# Designing a minibinder for a LytTr domain

The target is a LytTr DNA-binding domain protein from Coriobacteriaceae.

Target sequence: MVIQHIQQEGQRDIKVVVTSAPADPHAIRIIDQLKTLDGKLIAYEPGTVTHRILPYNDVLFIEIHAHRCWVYCTNGMKLESSQRLYELEESLAHTEFIRISKQVIVNFDKVLRIRPEFNHRLMLELEDGTQILVTRNYVSEIKRRLSML

Starting binder, 78 residues: SRLRIMILVGRAEPDRMSDEERARMIRDIREEVERRPDPSRRERKILRRLREFEARPSRDAAAARELLDELERIMDAD

The predicted pose of the binder on its target:
């Protein structure tokens, strides 16, 4: 298999071109794996090299704690990301994942309720009952991401 | 969904917005529903309520809160 990475100034989206014989089973598998990665996070079991591919729908929130990037899943699993929070924020910029503090990114598809808090803050209640405070500086960021400036 | 999130955010802060910001928020929600190419029954009901609200002579914070409470109820129905 030949892999070519072509970098173009001004390219906004990743384009992947798979050229193969008709109905090549290896090409079909490659395309299926690429579709699986679209809308997925890569995380790993803590203290191992075992990767897990997480659909966005399986993730509640992402948190920096004790200098490690933790991924909290809907099934109760707690996995680790090798990426820094700003890298995750950038890669998730067109999703419903929104950074709501210096340490936390929340999947807003998993937010059940939003309540006001004192001092211009918001409290998020997630599907599993977890409550996360949005600090004042990040309330504007939420509105910007939703095009509600 | 994006629409649901916009309603939840808008409901949380209507009293903290200027009249201009609130009107913009309501318009943004309506435009989000209008961009959907095959709206559900709930989405069509939400759109109707938003259009009715924008047509009212009085669109103060209390009226906006009432609207957003109603939209949330529509979104959460069954």
């Amino acid at each position: 298999m030949v892999i070519q990475h072509i970098q173009q100034e001004g390219q906004r989206d990743i384009k992947v071109v798979v050229t193969s014989a008709p109905a090549d089973p290896h090409a079909i598998r490659i395309i299926d794996q690429l579709k699986t990665l679209d809308g997925k996070l890569i995380a790993y079991e803590p203290g191992t090299v075992t990767h897990r591919i997480l659909p966005y729908n399986d993730v509640l929130f992402i948190e920096i704690h004790a200098h490690r990037c933790w991924v909290y899943c809907t099934n109760g699993m707690k996995l680790e990301s090798s990426q820094r929070l700003y890298e995750l924020e950038e890669s998730l910029a067109h999703t419903e994942f929104i950074r709501i503090s210096k340490q936390v990114i929340v999947n807003f598809d998993k937010v059940l309720r939003i309540r006001p808090e004192f001092n211009h803050r918001l409290m998020l209640e997630l599907e599993d009952g977890t409550q996360i405070l949005v600090t004042r500086n990040y309330v504007s960021e939420i509105k910007r991401r939703l095009s509600m400036l | 969904s994006r629409l649901r999130i916009m309603i939840l955010v808008g409901r949380a802060e209507p009293d903290r917005m200027s009249d201009e910001e609130r009107a913009r928020m309501i318009r943004d929600i309506r435009e989000e529903v209008e961009r959907r190419p095959d709206p559900s029954r709930r989405e069509r009901k939400i759109l109707r309520r938003l259009r009715e609200f924008e047509a009212r002579p009085s669109r103060d914070a209390a009226a906006a809160r009432e609207l957003l409470d109603e939209l949330e109820r529509i979104m959460d129905a069954d």

The binder's first helix lays Ile5, Met6, Leu8, Val9 and Ala12 across a largely nonpolar target surface that includes Phe108, Ile114, Leu146 and Met148. Arg2 and Arg4 hydrogen-bond to the target's backbone. In the following loop, Glu13 forms a salt bridge with target Lys143 and Arg16 rests on target His120, while Met25 in the second helix meets Met148.

All structures and binding changes here are computed, and none is confirmed by measurement. Each mutant is built on and compared with the template, the best design so far. Substitutions are always in the binder, and residues numbered 96 or higher are the target's.

## The first helix and its loop

Problem: What happens on changing alanine 12 to leucine and arginine 16 to lysine?

Solution: The mutant is predicted to diminish binding, and the template stays. Ala12 sits against Ile114, and Arg16 bonds to the Glu117 backbone. The mutant cannot be placed reliably, so its contacts offer no explanation.

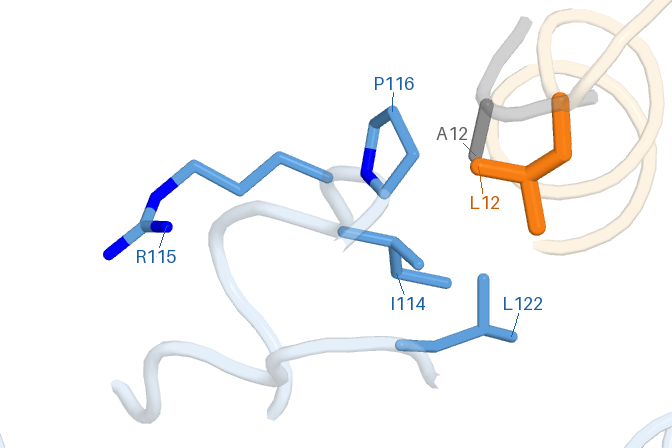
Alanine 12 to leucine near Ile114 and Leu122, with the old side chain gray, the new one orange and target residues blue. These views use one predicted model apiece and draw its polar contacts as dashes; the text follows the consensus of the predictions, so the two can differ.

Problem: What about arginine 4 to alanine with glutamate 13 to methionine?

Solution: This pair comes out behind in the prediction. Its placement is uncertain, but alanine cannot reproduce Arg4's bonds to the Val111 and Leu112 backbone, and methionine has no charge to offer Lys143.

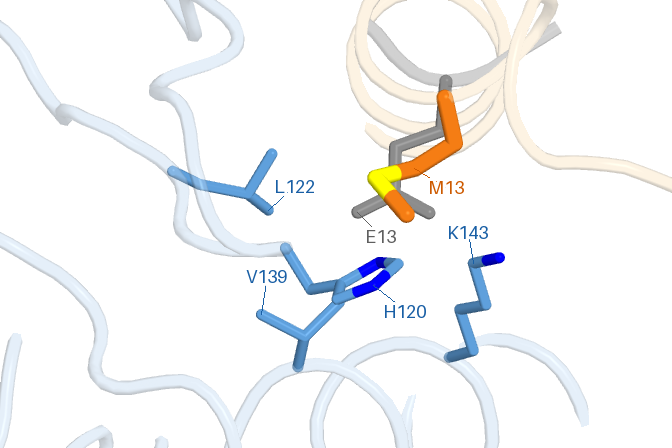
Glutamate 13 to methionine near Leu122 and Lys143.

Problem: How do isoleucine 5 to threonine and arginine 16 to leucine fare?

Solution: They are predicted to boost binding and give a new template. Thr5 keeps isoleucine's contact with Phe108 and Leu146 and adds a hydrogen bond to Glu96. Threonine, with both a methyl and a hydroxyl, plausibly suits this half-polar spot enough to offset Leu16 letting go of the target.

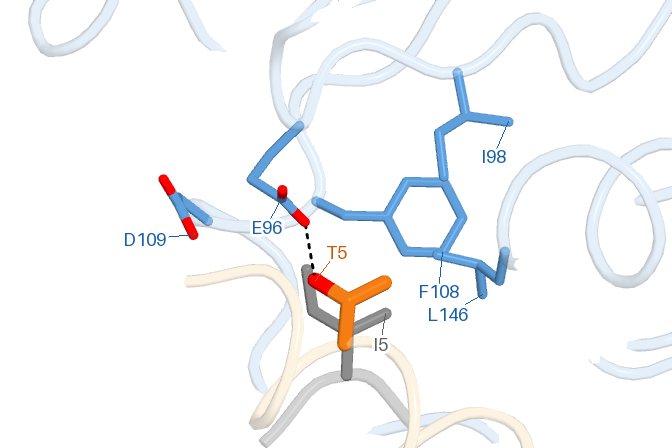
Isoleucine 5 to threonine among Glu96, Phe108 and Leu146.

## Around the target's C-terminus and Lys143

Problem: What follows from arginine 2 to lysine and methionine 25 to leucine?

Solution: The prediction puts this mutant behind. Leu25 still touches Met148, but Lys2 gives up arginine's hydrogen bonds to Ser147 and the backbone of Arg145 and Leu146. Arginine's branched tip, which can donate several bonds at once, probably matters beyond its charge.

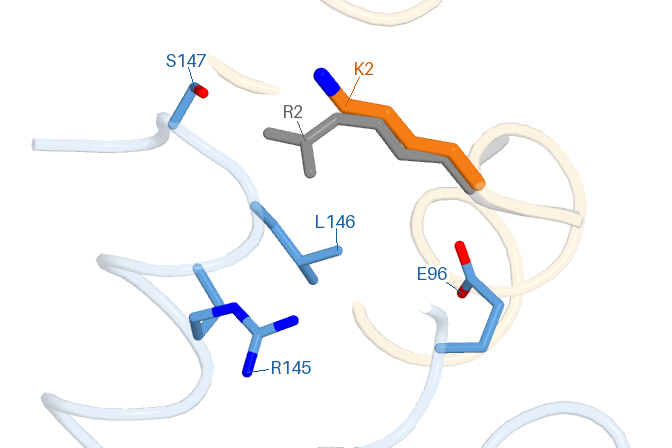
Arginine 2 to lysine near Arg145, Leu146 and Ser147.

Problem: Consider alanine 12 to lysine, glutamate 13 to glutamine, arginine 24 to tyrosine and aspartate 28 to asparagine. What results?

Solution: The set is predicted to be strongly deleterious. No dependable binding position emerges, so the old contacts of residues 24 and 28 with Leu149 and Met148 cannot be compared. Removing a negative charge and adding a positive one near Lys143 may be responsible.

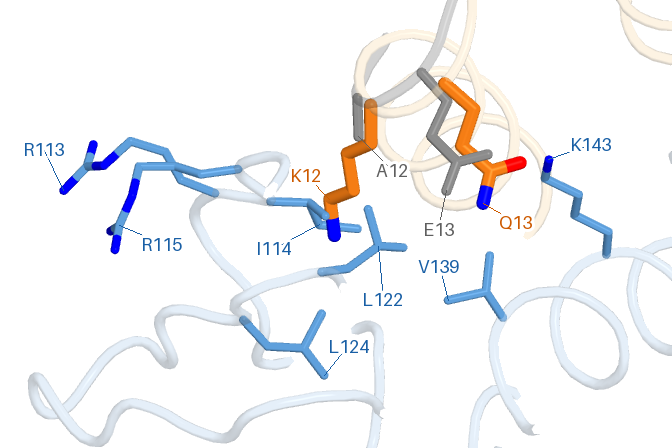
Alanine 12 to lysine and glutamate 13 to glutamine near Ile114 and Lys143, laid onto the template's pose.

Problem: What do leucine 16 to arginine and aspartate 28 to asparagine do?

Solution: They come out ahead in the prediction and are carried forward. The restored Arg16 hydrogen-bonds to His120. Asn28, whose amide can donate a hydrogen bond, trades contact with Met148 for a bond to the Ser147 backbone, and Val9 now reaches Met148. Either substitution could account for the gain.

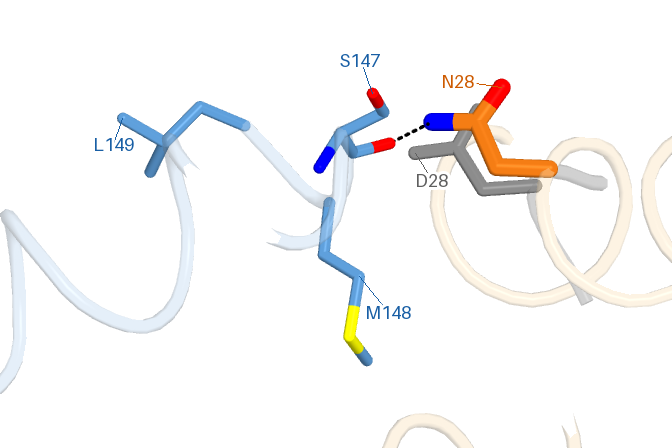
Aspartate 28 to asparagine beside Ser147 and Met148.

Problem: And arginine 2 to glutamate with arginine 16 to lysine?

Solution: Binding is predicted to diminish sharply. Glu2 loses the bonds to Arg145, Leu146 and Ser147, as expected of a carboxylate facing backbone oxygens. Lys16 touches His120 without bonding to it, and Arg24 leaves Leu149.

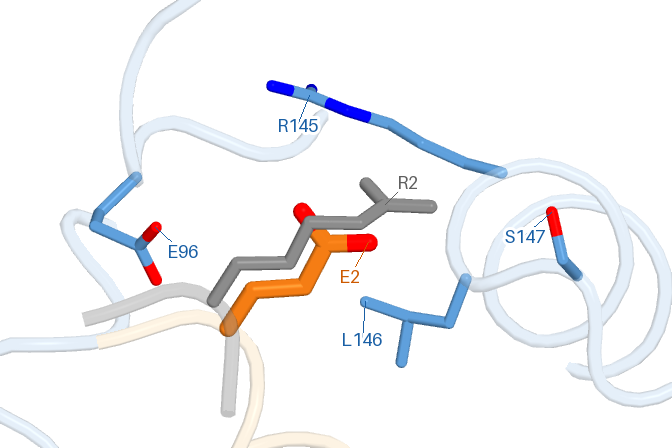
Arginine 2 to glutamate near Arg145, Leu146 and Ser147.

Problem: What is the effect of arginine 4 to isoleucine and glutamate 13 to tyrosine?

Solution: This mutant falls far behind in the prediction. Its position is unresolved, though neither new side chain can replace what the old one supplies: bonds to the Phe108 and Val111 backbone, and the salt bridge to Lys143.

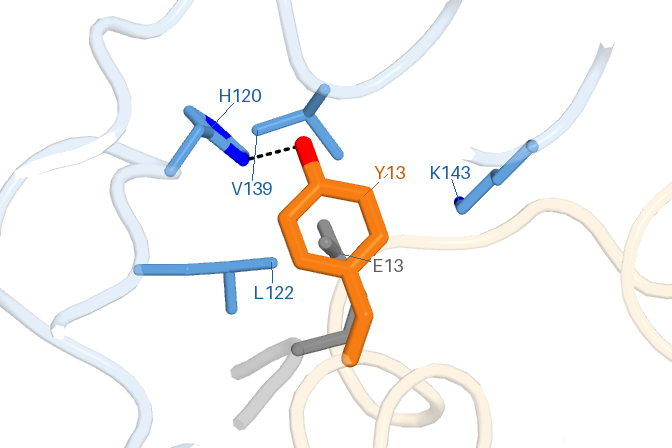
Glutamate 13 to tyrosine near His120 and Lys143.

## The nonpolar face and its edges

Problem: How does valine 9 to threonine do alongside arginine 24 to tyrosine?

Solution: The pair is predicted to be deleterious. Tyr24 adds contact with Met148 and a bond to the Leu149 backbone, but Thr9 loses valine's contact with Ile142. A hydroxyl between Leu146 and Met148 may cost more than the tyrosine gains.

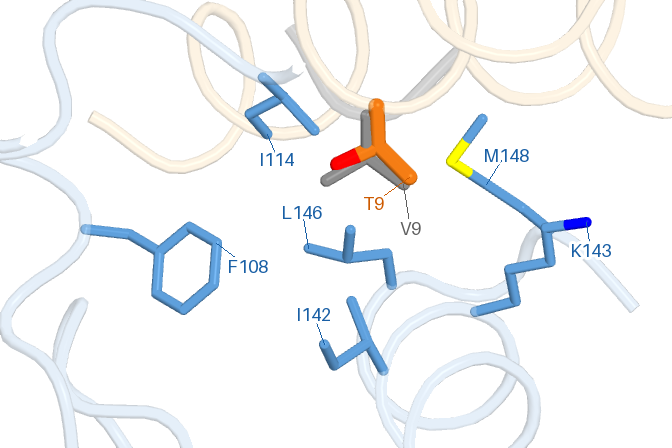
Valine 9 to threonine among Ile142, Leu146 and Met148.

Problem: What comes of leucine 8 to methionine and glycine 10 to glutamine?

Solution: They are predicted to diminish binding. Met8 extends from Ile114 to Val111 and Arg113, and Gln10 settles against Met148, which glycine only grazes. These added contacts do not explain the loss.

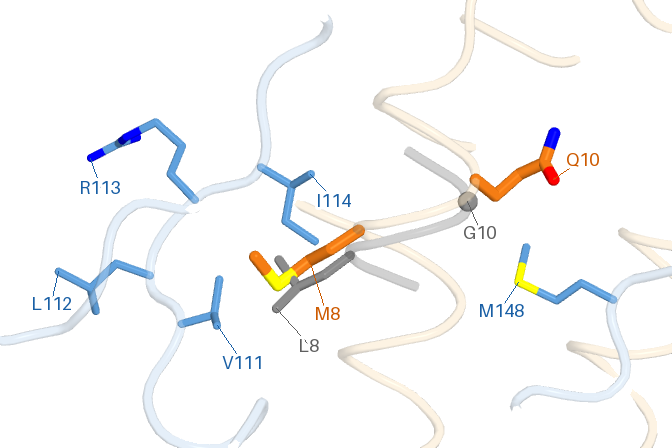
Leucine 8 to methionine and glycine 10 to glutamine near Ile114 and Met148.

Problem: Take serine 1 to asparagine, leucine 8 to valine, glutamate 13 to glycine and arginine 24 to tyrosine. What happens?

Solution: A large drop in binding is predicted, and the binder shifts. Val8 reaches Pro116, Gly13 bonds to the His120 backbone and Tyr24 adds Met148. These gains apparently cannot repay the lost salt bridge, residue 1's lost bond to Asp109 and Arg2's loosened hold.

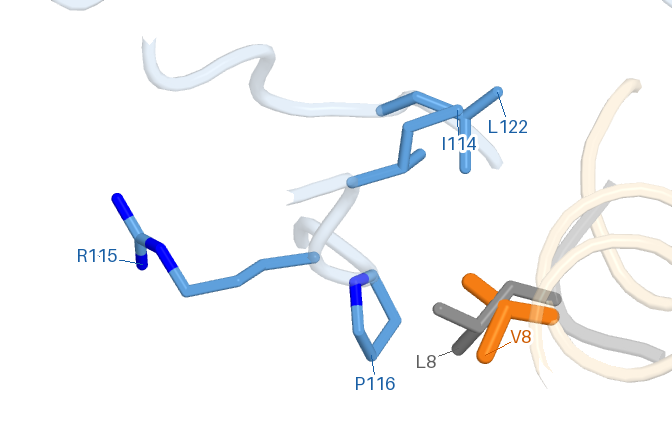
Leucine 8 to valine near Ile114 and Pro116, with the old binder laid onto the new pose.

Problem: What about arginine 4 to leucine with glutamate 72 to arginine?

Solution: The mutant comes out behind in the prediction. Arg72, in the fourth helix, bonds to the backbone of Leu112, which glutamate hardly reaches. That seems poor compensation for Leu4 losing its bonds to Phe108 and Val111 and Val9 leaving Ile142.

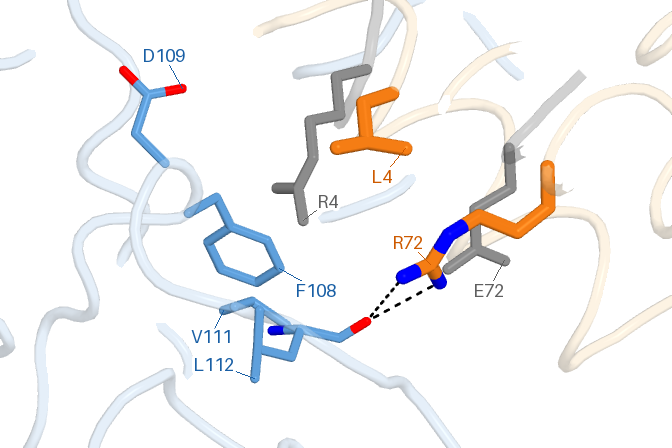
Arginine 4 to leucine and glutamate 72 to arginine near Val111 and Leu112.

Problem: How do methionine 6 to serine and asparagine 28 to serine fare?

Solution: They are predicted to be strongly deleterious, with no trustworthy placement. Serine is small and polar, so it probably cannot cover Leu146 and Met148 as Met6 does. Asn28's bond to Ser147 may also be lost.

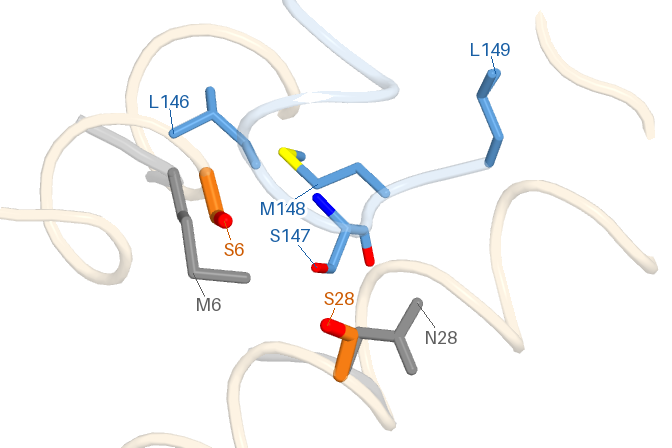
Methionine 6 and asparagine 28 to serine near Leu146 and Met148, laid onto the template's pose.

Problem: What follows from alanine 12 to tryptophan and arginine 16 to threonine?

Solution: Predicted binding diminishes. Trp12 reaches beyond Ile114 to Leu122, Val139 and Lys143, but Thr16 releases His120. Arg2 also loses Ser147 and Met6 loses Leu146, suggesting that the large ring disturbs how the helix sits.

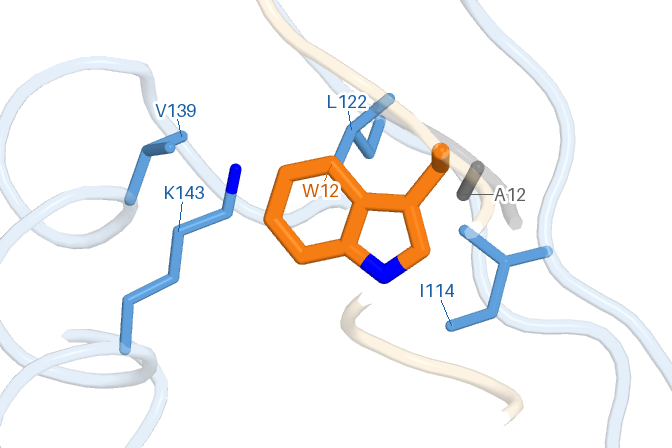
Alanine 12 to tryptophan among Ile114, Leu122, Val139 and Lys143.

## The second helix and neighboring positions

Problem: What do asparagine 28 to alanine and valine 33 to alanine do?

Solution: They are predicted to be beneficial and join the template. Ala28 exchanges the Ser147 bond for contact with Met148, Arg24 slips off Leu149, and residue 33 makes no lasting contact either way. Alanine's preference for helices may contribute.

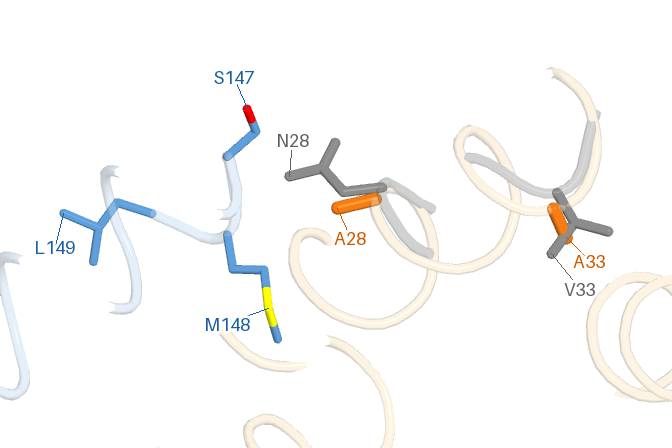
Asparagine 28 to alanine and valine 33 to alanine, with target Ser147, Met148 and Leu149.

Problem: What results from serine 1 to tryptophan, alanine 12 to arginine, glutamate 13 to leucine and arginine 16 to isoleucine?

Solution: The prediction places this mutant far behind. Arg12 adds contact with Pro116, but Trp1 loses the bond to Asp109, Leu13 the salt bridge and Ile16 the bond to Glu117. Arg2 and Arg4 shed bonds too, so both ends of the helix appear loosened.

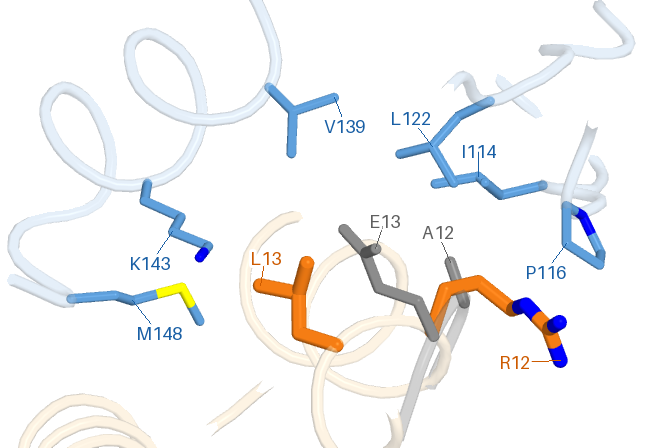
Alanine 12 to arginine and glutamate 13 to leucine near Ile114, Pro116 and Lys143.

Problem: How about glycine 10 to alanine, arginine 24 to histidine, methionine 25 to alanine and methionine 75 to tyrosine?

Solution: Together they are predicted to boost binding and become the template. Where arginine only brushes Leu149, His24 lies against Met148 and Leu149 and bonds to the latter's backbone. Ala25 gives up most of its contact with Met148, Ala10 skims it as glycine does, and residue 75 stays clear of the target. His24 may help, although tyrosine makes similar contacts in a mutant that ranks lower. Ala10 may also steady the first helix.

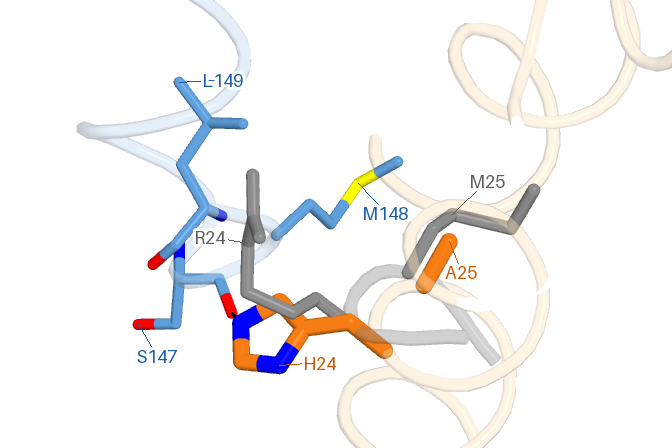
Arginine 24 to histidine and methionine 25 to alanine near Met148 and Leu149, with the old binder laid onto the new pose.

Problem: What happens with aspartate 38 to arginine and glutamate 66 to arginine?

Solution: The pair is predicted to be neutral, and the template stays. Neither position, in a loop and the fourth helix respectively, holds the target before or after, which probably explains why reversing the charges matters little.

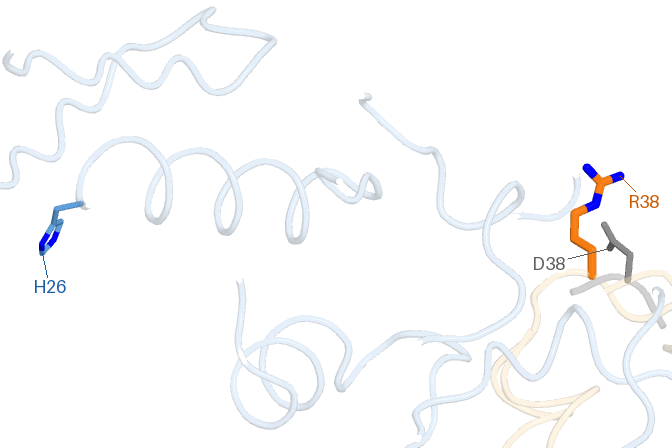
Aspartate 38 to arginine, with target His26.

## What this target wants

The best design comes out far ahead of the start in the prediction, with a confidently modelled interface. It carries Thr5, Ala10, His24, Ala25, Ala28, Ala33 and Tyr75.

Best design: SRLRTMILVARAEPDRMSDEERAHAIRAIREEAERRPDPSRRERKILRRLREFEARPSRDAAAARELLDELERIYDAD

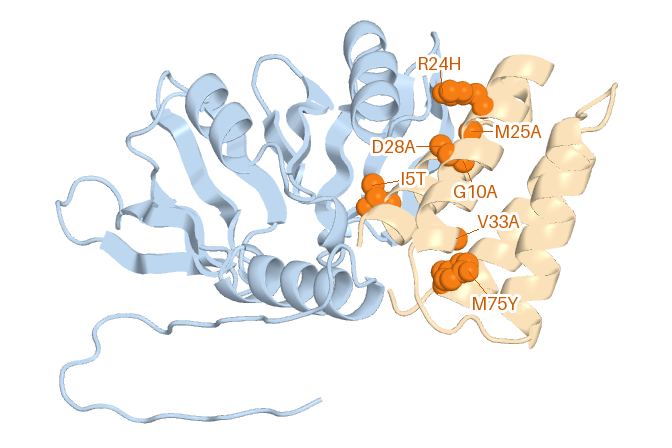
The whole final complex, target pale blue and binder pale orange, with side chains that differ from the start as orange spheres.

Every mutant combines substitutions, so preferences at single positions are inferences. The predictions favor a first helix with nonpolar Met6, Leu8 and Val9 over the target's Ile114, Ile142, Leu146 and Met148, a small Ala12, and Thr5 where that surface meets Glu96. They favor polar anchors at both ends: Arg2 and Arg4 for exposed target backbone, Glu13 for Lys143 and, less strictly, Arg16 near Glu117 and His120. On the second helix, His24 and Ala28 suit the target's Met148 and Leu149.

The predictions argue against replacing Arg2, Arg4 or Glu13, putting polar side chains at 6 or 9, and enlarging residue 12.